Designing a minibinder against a nucleotidyltransferase

This site poses a problem of mixed chemistry: exposed hydrophobic side chains lie among charged ones, many of them aspartates. A binder has to cover the greasy surface without stranding charged groups away from water or a partner. The target is a nucleotidyltransferase from Ignavibacteriota, possibly just one domain of it.

Target sequence: MAEIPDNVKNIIEKLISKLEINQIRIDKAILFGSYAEGKYDEWSDIDLALVSKDFSGSRFYDNLKVLDAALDIDSGISPMTYLPDDFTPDNLFVRDILRKGIQIR

Starting binder: MKITSEEFRGLSPPEQKIVQLIQTVEFYGDRLTIHLYKLMRRKDLSDEEAEEKMREIIEEILEKFLEDVREVL

This is the structural model for those sequences.
Amino acid sequence: MAEIPDNVKNIIEKLISKLEINQIRIDKAILFGSYAEGKYDEWSDIDLALVSKDFSGSRFYDNLKVLDAALDIDSGISPMTYLPDDFTPDNLFVRDILRKGIQIR
Amino acid sequence: MKITSEEFRGLSPPEQKIVQLIQTVEFYGDRLTIHLYKLMRRKDLSDEEAEEKMREIIEEILEKFLEDVREVL
């Protein structure tokens, strides 16, 4: 069973709900980084991979759009956005996220 | 950098390493941009605190970047 603090899980679910209300359907949400590895403290970023076919495909634009939504909820969220076609194991960092991450959706 | 699984597997080993280095640059570029953007949104820092924070962000991300580059090479 994944060991995610209840407040972190709640923060992520709030973000997903906000994005979906704004017509960005989240296909996958995967927590990675220090929280997924159990190496976190209260100052650690919430590293969150978000996969959606509704993203534009410009990671710069999509990351900042998600970040703007996230800052209303928690300033610790650090998003990484992906189109489904870009979320494959041939990318080193996607492979690591898939292997070590904790899937929330 | 977009590359299909089939395209990637068709590359030579040195070409695959170059693709992986580009992926590493893109990942840490995105991380740096996110953290600098968060810093830009803060209004509670003095100029000196903001500059110290900028240096801390850059240094931390560059350290992780170099660690991951070494794993590719």

The binder is a 73-residue helical protein that meets the target mainly through its second helix. Every structure and every effect on binding described here comes from computation, and none from experiment. Each step makes substitutions in the template, meaning the best design so far, and is compared with it.

1. Q: What do Phe8His and Arg9Lys in the binder's first helix do, together with Lys38Tyr in its second?

A: The design ranks far worse, and the template stands. Binder Phe8 and Arg9 only graze target Asp90, whereas Lys38 forms a salt bridge with target Asp45, lies against Leu67, and hydrogen-bonds to Ser78 and the backbone of Ser75 and Ile77. Losing that network is a plausible cause, but the variant cannot be placed reliably on the target, so its contacts offer no explanation.

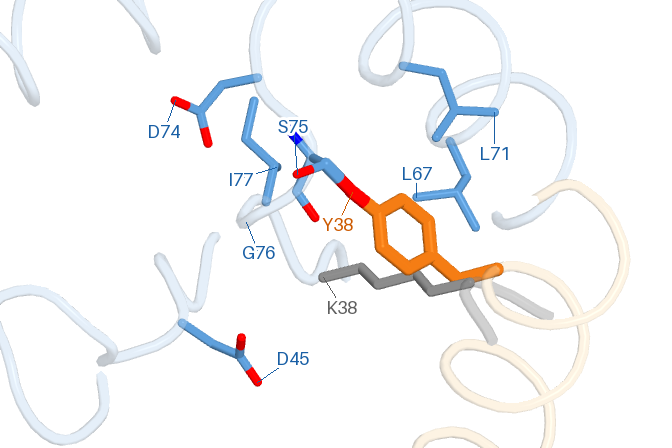
Lys38Tyr near target Asp45, Leu67, Ser75 and Ile77, with the old side chain gray, the new one orange and target residues blue. These views use one predicted model apiece and draw its polar contacts as dashes; the text goes by what most predictions agree on, which may be fewer bonds.

2. Q: How does the binder fare with Gln23Arg and Lys38Leu, both in the second helix?

A: Predicted binding is much weaker, so neither is kept. Binder Arg23 trades a hydrogen bond to the target's Leu92 backbone for a salt bridge and backbone hydrogen bond with Asp90. Leu38 still touches target Leu67 but has no amino group for the lysine's polar bonds. That loss probably outweighs the gain, although the substitutions are not tested separately.

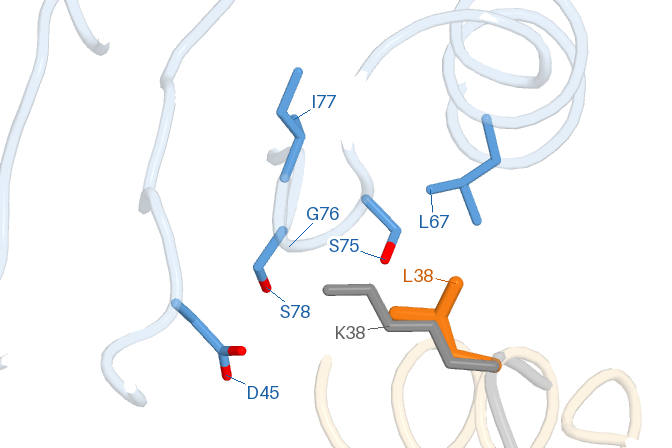
Lys38Leu beside target Asp45, Leu67, Ser75, Ile77 and Ser78.

3. Q: What comes of Phe27Trp, Tyr28Ala and Ile34Val along the binder's second helix?

A: The design is predicted to bind better and becomes the template, with all three substitutions. Binder Trp27 keeps the phenylalanine's contacts with target Met80 and Phe93 and also reaches Phe32 and Ile97. Ala28 gives up target Phe93, which the binder's own Asp68 now touches. Val34 retains target Asn63 and Ser78 but lets go of Leu67 and Pro79. The larger ring plausibly covers the hydrophobic patch better, though the credit belongs to the group.

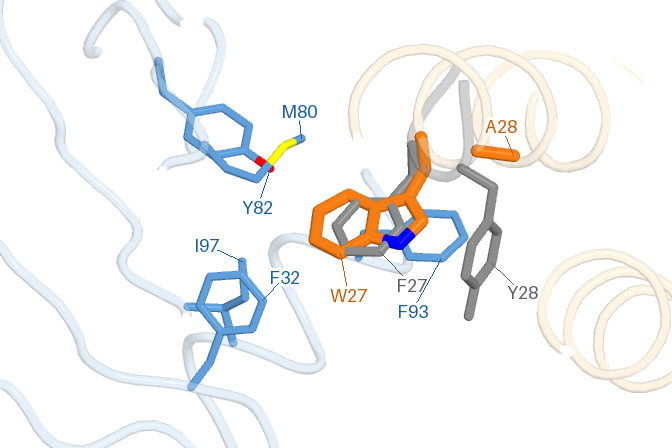
Phe27Trp and Tyr28Ala with target Phe32, Met80, Phe93 and Ile97.

4. Q: What happens with Phe8Gln and Arg9Ser in the binder's first helix?

A: Predicted affinity is about the same, and the template stays. Binder Gln8 replaces the ring's packing against target Asp90 with a hydrogen bond to its backbone, while Ser9 loses what was only a glancing contact. This edge of the interface seems to accept either kind of chemistry.

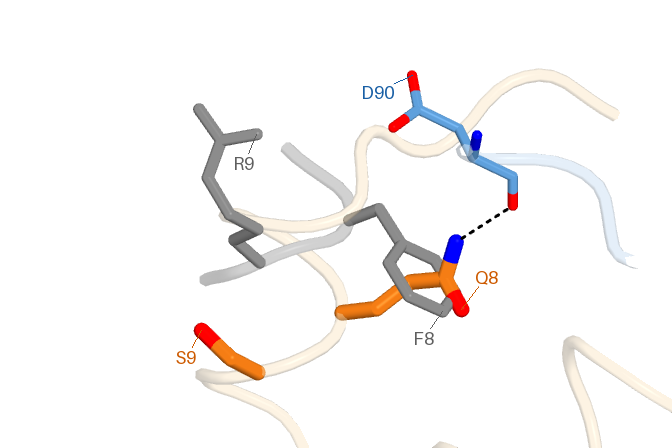
Phe8Gln and Arg9Ser next to target Asp90.

5. Q: What is the effect of Lys2Arg, in the loop at the binder's amino terminus?

A: The ranking hardly moves, so the substitution is not adopted here. Lysine and arginine both form a salt bridge with target Asp86, and one positive group appears to serve as well as the other.

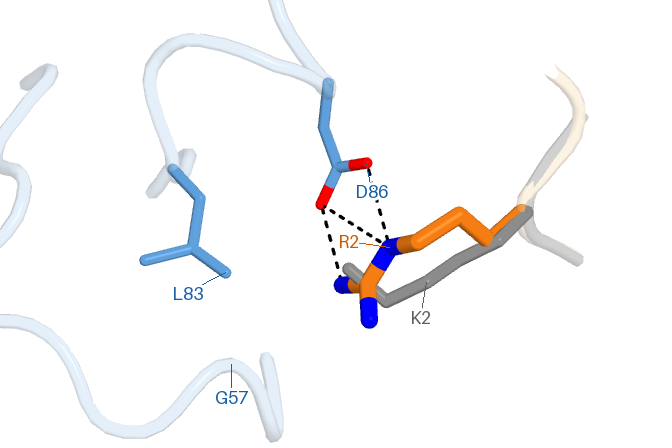
Lys2Arg with target Gly57, Leu83 and Asp86.

6. Q: How do Thr24Arg and Arg31Gln in the binder's second helix change things?

A: The pair is computed to be strongly unfavorable and is discarded. Binder Arg24 touches target Phe93 as the threonine does, but the contact between binder Asp68 and that ring disappears. Neutral Gln31 loses the arginine's salt bridge to target Asp47 and only brushes Met80. Leaving Asp47 unpaired is a likely cost, and placing a charge against Phe93 may be another.

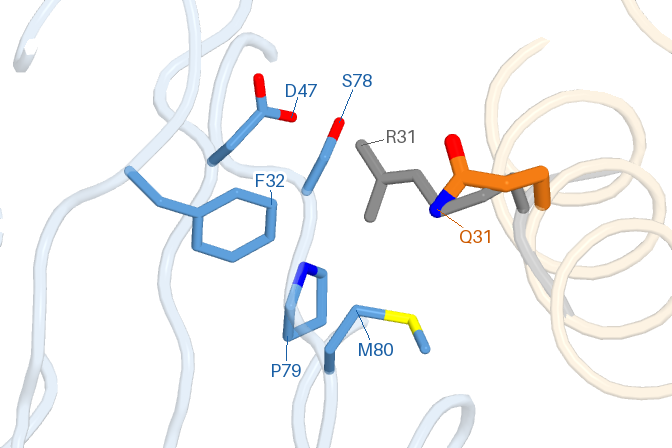
Arg31Gln among target Phe32, Asp47, Ser78, Pro79 and Met80.

7. Q: What does Val34Phe do, midway along the binder's second helix?

A: Predicted affinity falls sharply, and valine remains. Binder Phe34 keeps target Ser78 and reaches Leu67 and Pro79, but loses Asn63. Nearby, binder Thr33 parts from target Leu64, and binder Tyr37 loses its packing and hydrogen bond with target Asp68. The ring seems too bulky for a space that accepts valine or isoleucine, easing its neighbors off the surface.

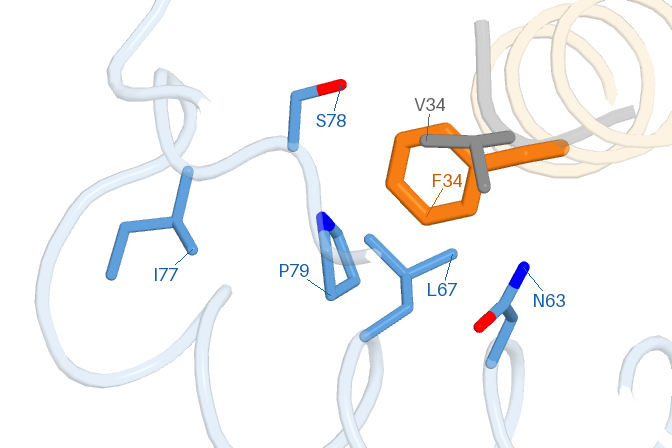
Val34Phe with target Asn63, Leu67, Ser78 and Pro79.

8. Q: What follows from Arg41His, near the end of the binder's second helix?

A: The design ranks about level, leaving the template as it is. Binder His41 keeps the arginine's packing against target Leu71 but not its salt bridge with target Asp68. An ion pair at the rim may be worth little because water competes for both charges.

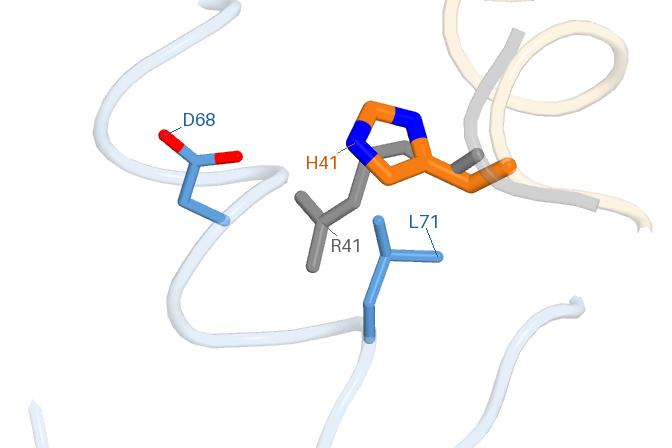
Arg41His beside target Asp68 and Leu71.

9. Q: What if Lys2Arg is combined with Glu71Arg in the binder's third helix?

A: Predicted binding is stronger, and both enter the template. Binder Glu71 has no lasting contact, whereas Arg71 forms a salt bridge with target Asp96. Binder Arg2 keeps the bridge to target Asp86, now packs against it and Gly57, and hydrogen-bonds to the Gly57 backbone. Since Lys2Arg alone is neutral in step 5, the charge reversal is the likelier source of the gain, though the two may cooperate.

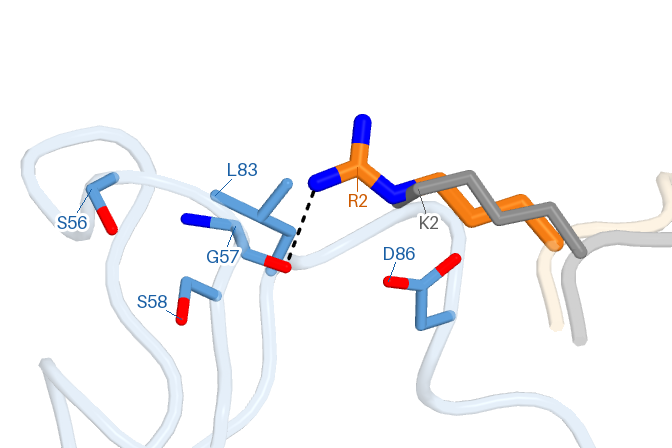
Lys2Arg with target Ser56, Gly57, Ser58 and Asp86.

10. Q: How does the design respond to Asp30Glu in the binder's second helix?

A: Predicted binding is essentially unchanged, so aspartate stays. Both acids form a salt bridge with target Arg59 and pack against it and Met80, and the longer glutamate also reaches Phe60. With the charge preserved, the extra reach apparently adds little.

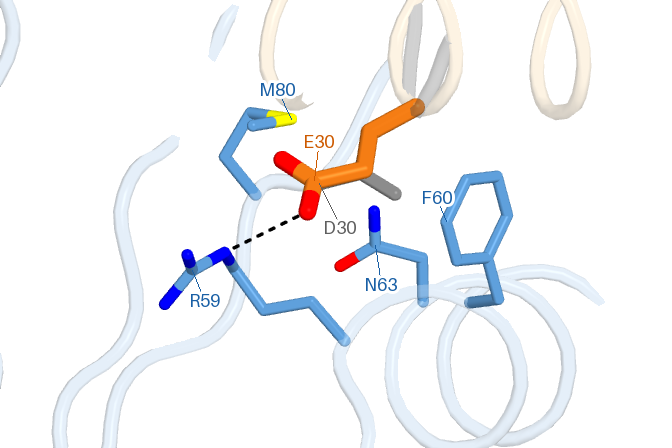
Asp30Glu near target Arg59, Phe60 and Met80.

11. Q: What does Arg9Tyr bring to the binder's first helix?

A: It is computed to be roughly neutral and is not carried forward. In this template binder Arg9 forms a salt bridge with target Asp90, while Tyr9 simply rests against that residue. As in step 4, the position seems to need no particular chemistry.

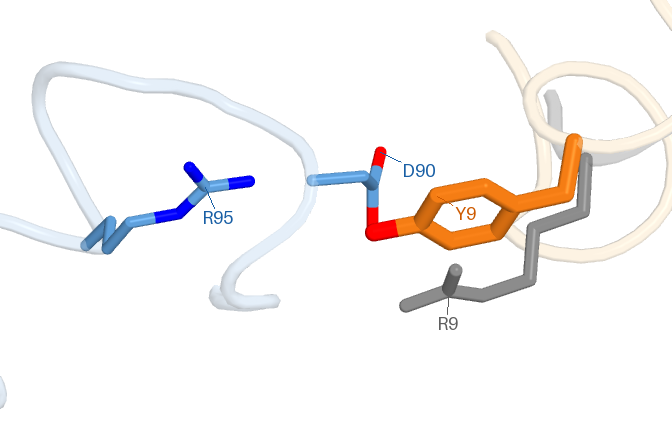
Arg9Tyr with target Asp90 and Arg95.

12. Q: What is the result of Arg31Phe in the binder's second helix?

A: The variant is predicted to bind worse, and arginine is retained. Binder Phe31 preserves the packing against target Met80 but cannot pair with Asp47. This substitution comes alone, so it supports the inference from step 6 that hydrophobic contact does not replace the positive charge here.

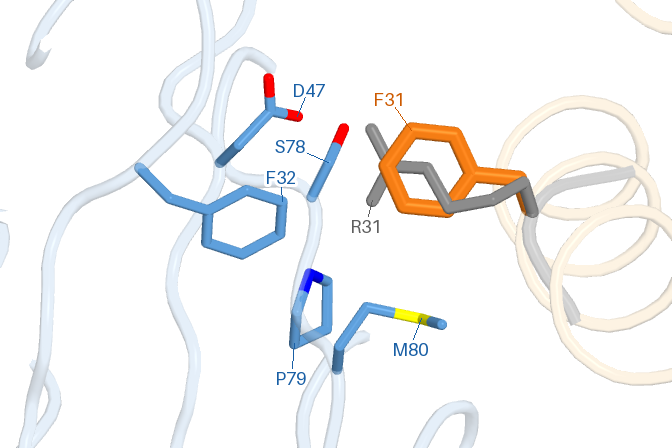
Arg31Phe among target Phe32, Asp47, Pro79 and Met80.

13. Q: How does Arg41Tyr fare toward the end of that helix?

A: It ranks much like the template, which is kept. Binder Tyr41 lies against target Leu71 and forfeits the salt bridge to target Asp68, as histidine does. A larger aromatic surface seems to offer no advantage.

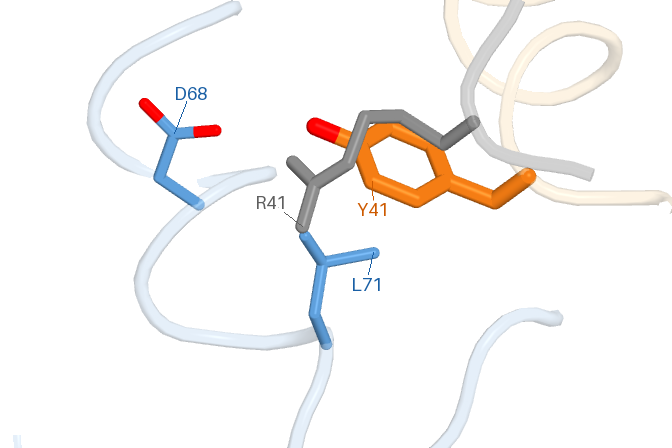
Arg41Tyr beside target Asp68 and Leu71.

14. Q: And what about the smaller, polar Arg41Asn?

A: Predicted affinity holds steady, and the template keeps arginine. Binder Asn41 also touches target Leu71 without bridging to target Asp68. Every side chain tried here maintains the leucine contact, which suggests that the charge is dispensable.

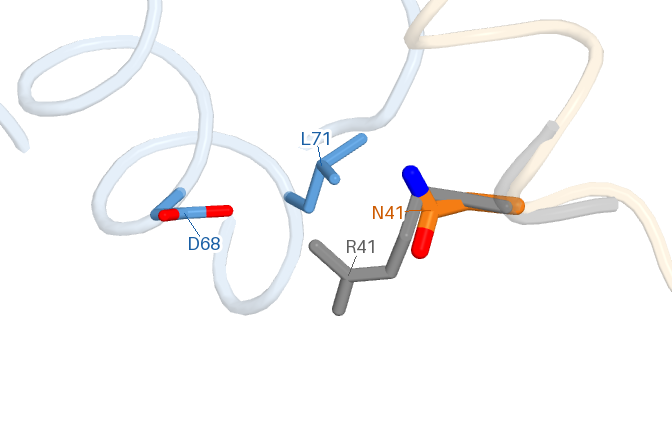
Arg41Asn beside target Asp68 and Leu71.

15. Q: What does Gln23Trp do, earlier in the binder's second helix?

A: Predicted affinity rises, and Trp23 joins the template. The glutamine packs against target Asn91, while the tryptophan spans both Asp90 and Asn91. Binder Ser5 gains a hydrogen bond to target Thr88, and binder Gln20 gains hydrogen bonds to the target backbone at Asp90 and Leu92. The broad ring may settle this stretch of the target against the binder, helping its polar neighbors to engage.

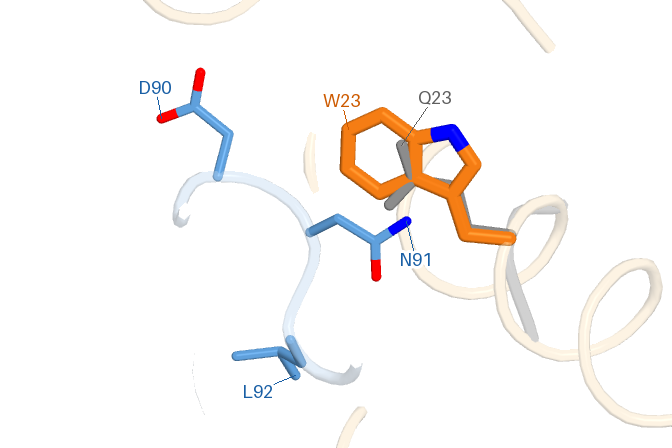
Gln23Trp against target Asp90, Asn91 and Leu92.

16. Q: What happens when Trp23Ser accompanies Lys38Tyr in the same helix?

A: The design ranks far worse, and both are dropped. Binder Ser23 only skims target Asn91 and Phe93. Tyr38 packs against target Leu67, Leu71, Ser75 and Ile77 and keeps the Ile77 backbone hydrogen bond, but loses the Asp45 salt bridge and the hydrogen bonds to Ser75 and Ser78. Binder Glu26 also loses its bridge to target Arg59. Either substitution could be costly, and their shares cannot be separated.

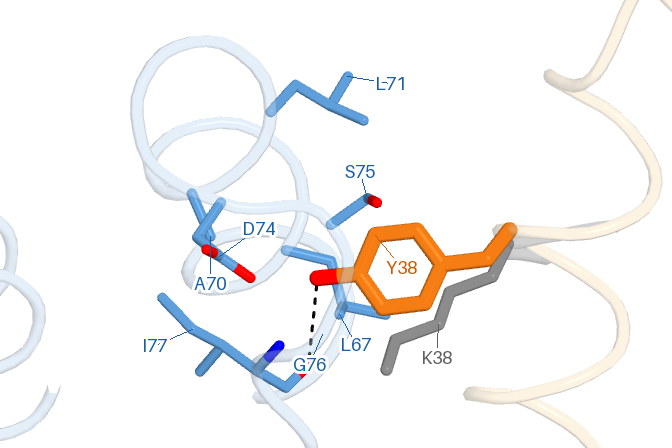
Lys38Tyr with target Leu67, Leu71, Ser75 and Ile77.

17. Q: How does Trp27Tyr in the binder's second helix compare?

A: Predicted binding is weaker, so tryptophan stays. Binder Tyr27 touches target Met80 and Phe93 but no longer Phe32 or Ile97, just like the original phenylalanine. This suggests that the patch rewards the reach of a double ring, and that Trp27 contributes to the gain in step 3.

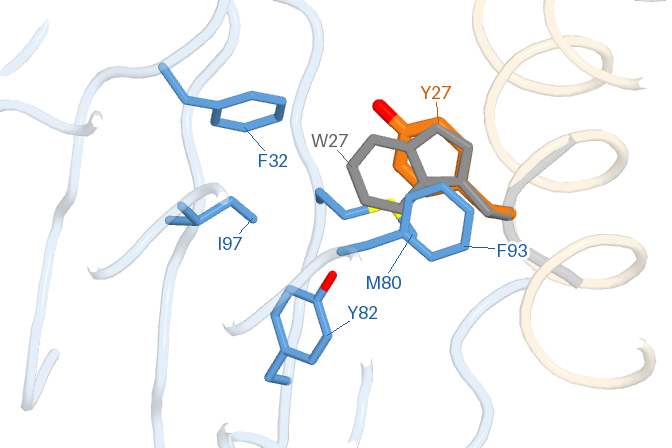
Trp27Tyr with target Phe32, Met80, Phe93 and Ile97.

The best design overall is the template from step 15, carrying Lys2Arg, Gln23Trp, Phe27Trp, Tyr28Ala, Ile34Val and Glu71Arg. It is predicted to bind far better than the starting binder, with a confidently modelled interface.

Final binder: MRITSEEFRGLSPPEQKIVQLIWTVEWAGDRLTVHLYKLMRRKDLSDEEAEEKMREIIEEILEKFLEDVRRVL

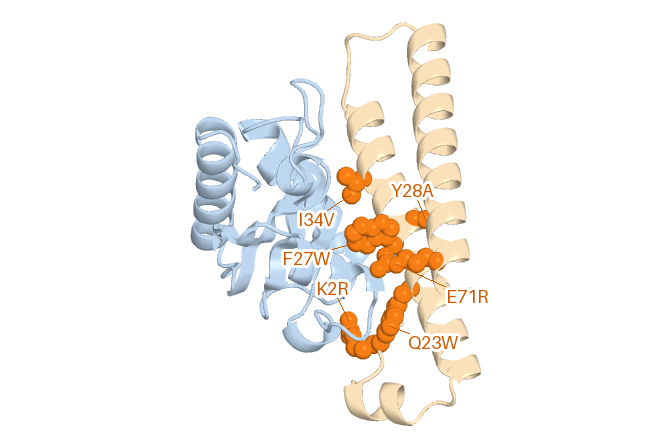
The whole final complex, with the target pale blue, the binder pale orange and side chains that differ from the start as orange spheres.

For packing, the predictions favor tryptophan at binder position 27, covering target Phe32, Met80, Phe93 and Ile97, and another at 23, lying over target Asp90 and Asn91. Binder position 34 suits a compact hydrophobic side chain such as valine.

For charge, they favor binder Arg31 facing target Asp47 and binder Lys38 facing target Asp45 and the backbone around Ser75 and Ile77, although Lys38 is only ever replaced alongside other substitutions. Binder Arg71 opposite target Asp96 probably helps, despite lying near the like charge of Arg99. Either acid serves at binder position 30, and either lysine or arginine at 2, while positions 8, 9 and 41 tolerate varied side chains.

The predictions argue against a single ring at binder position 27, a bulky ring at 34, and uncharged replacements at 31 or 38, even ones that preserve hydrophobic contact.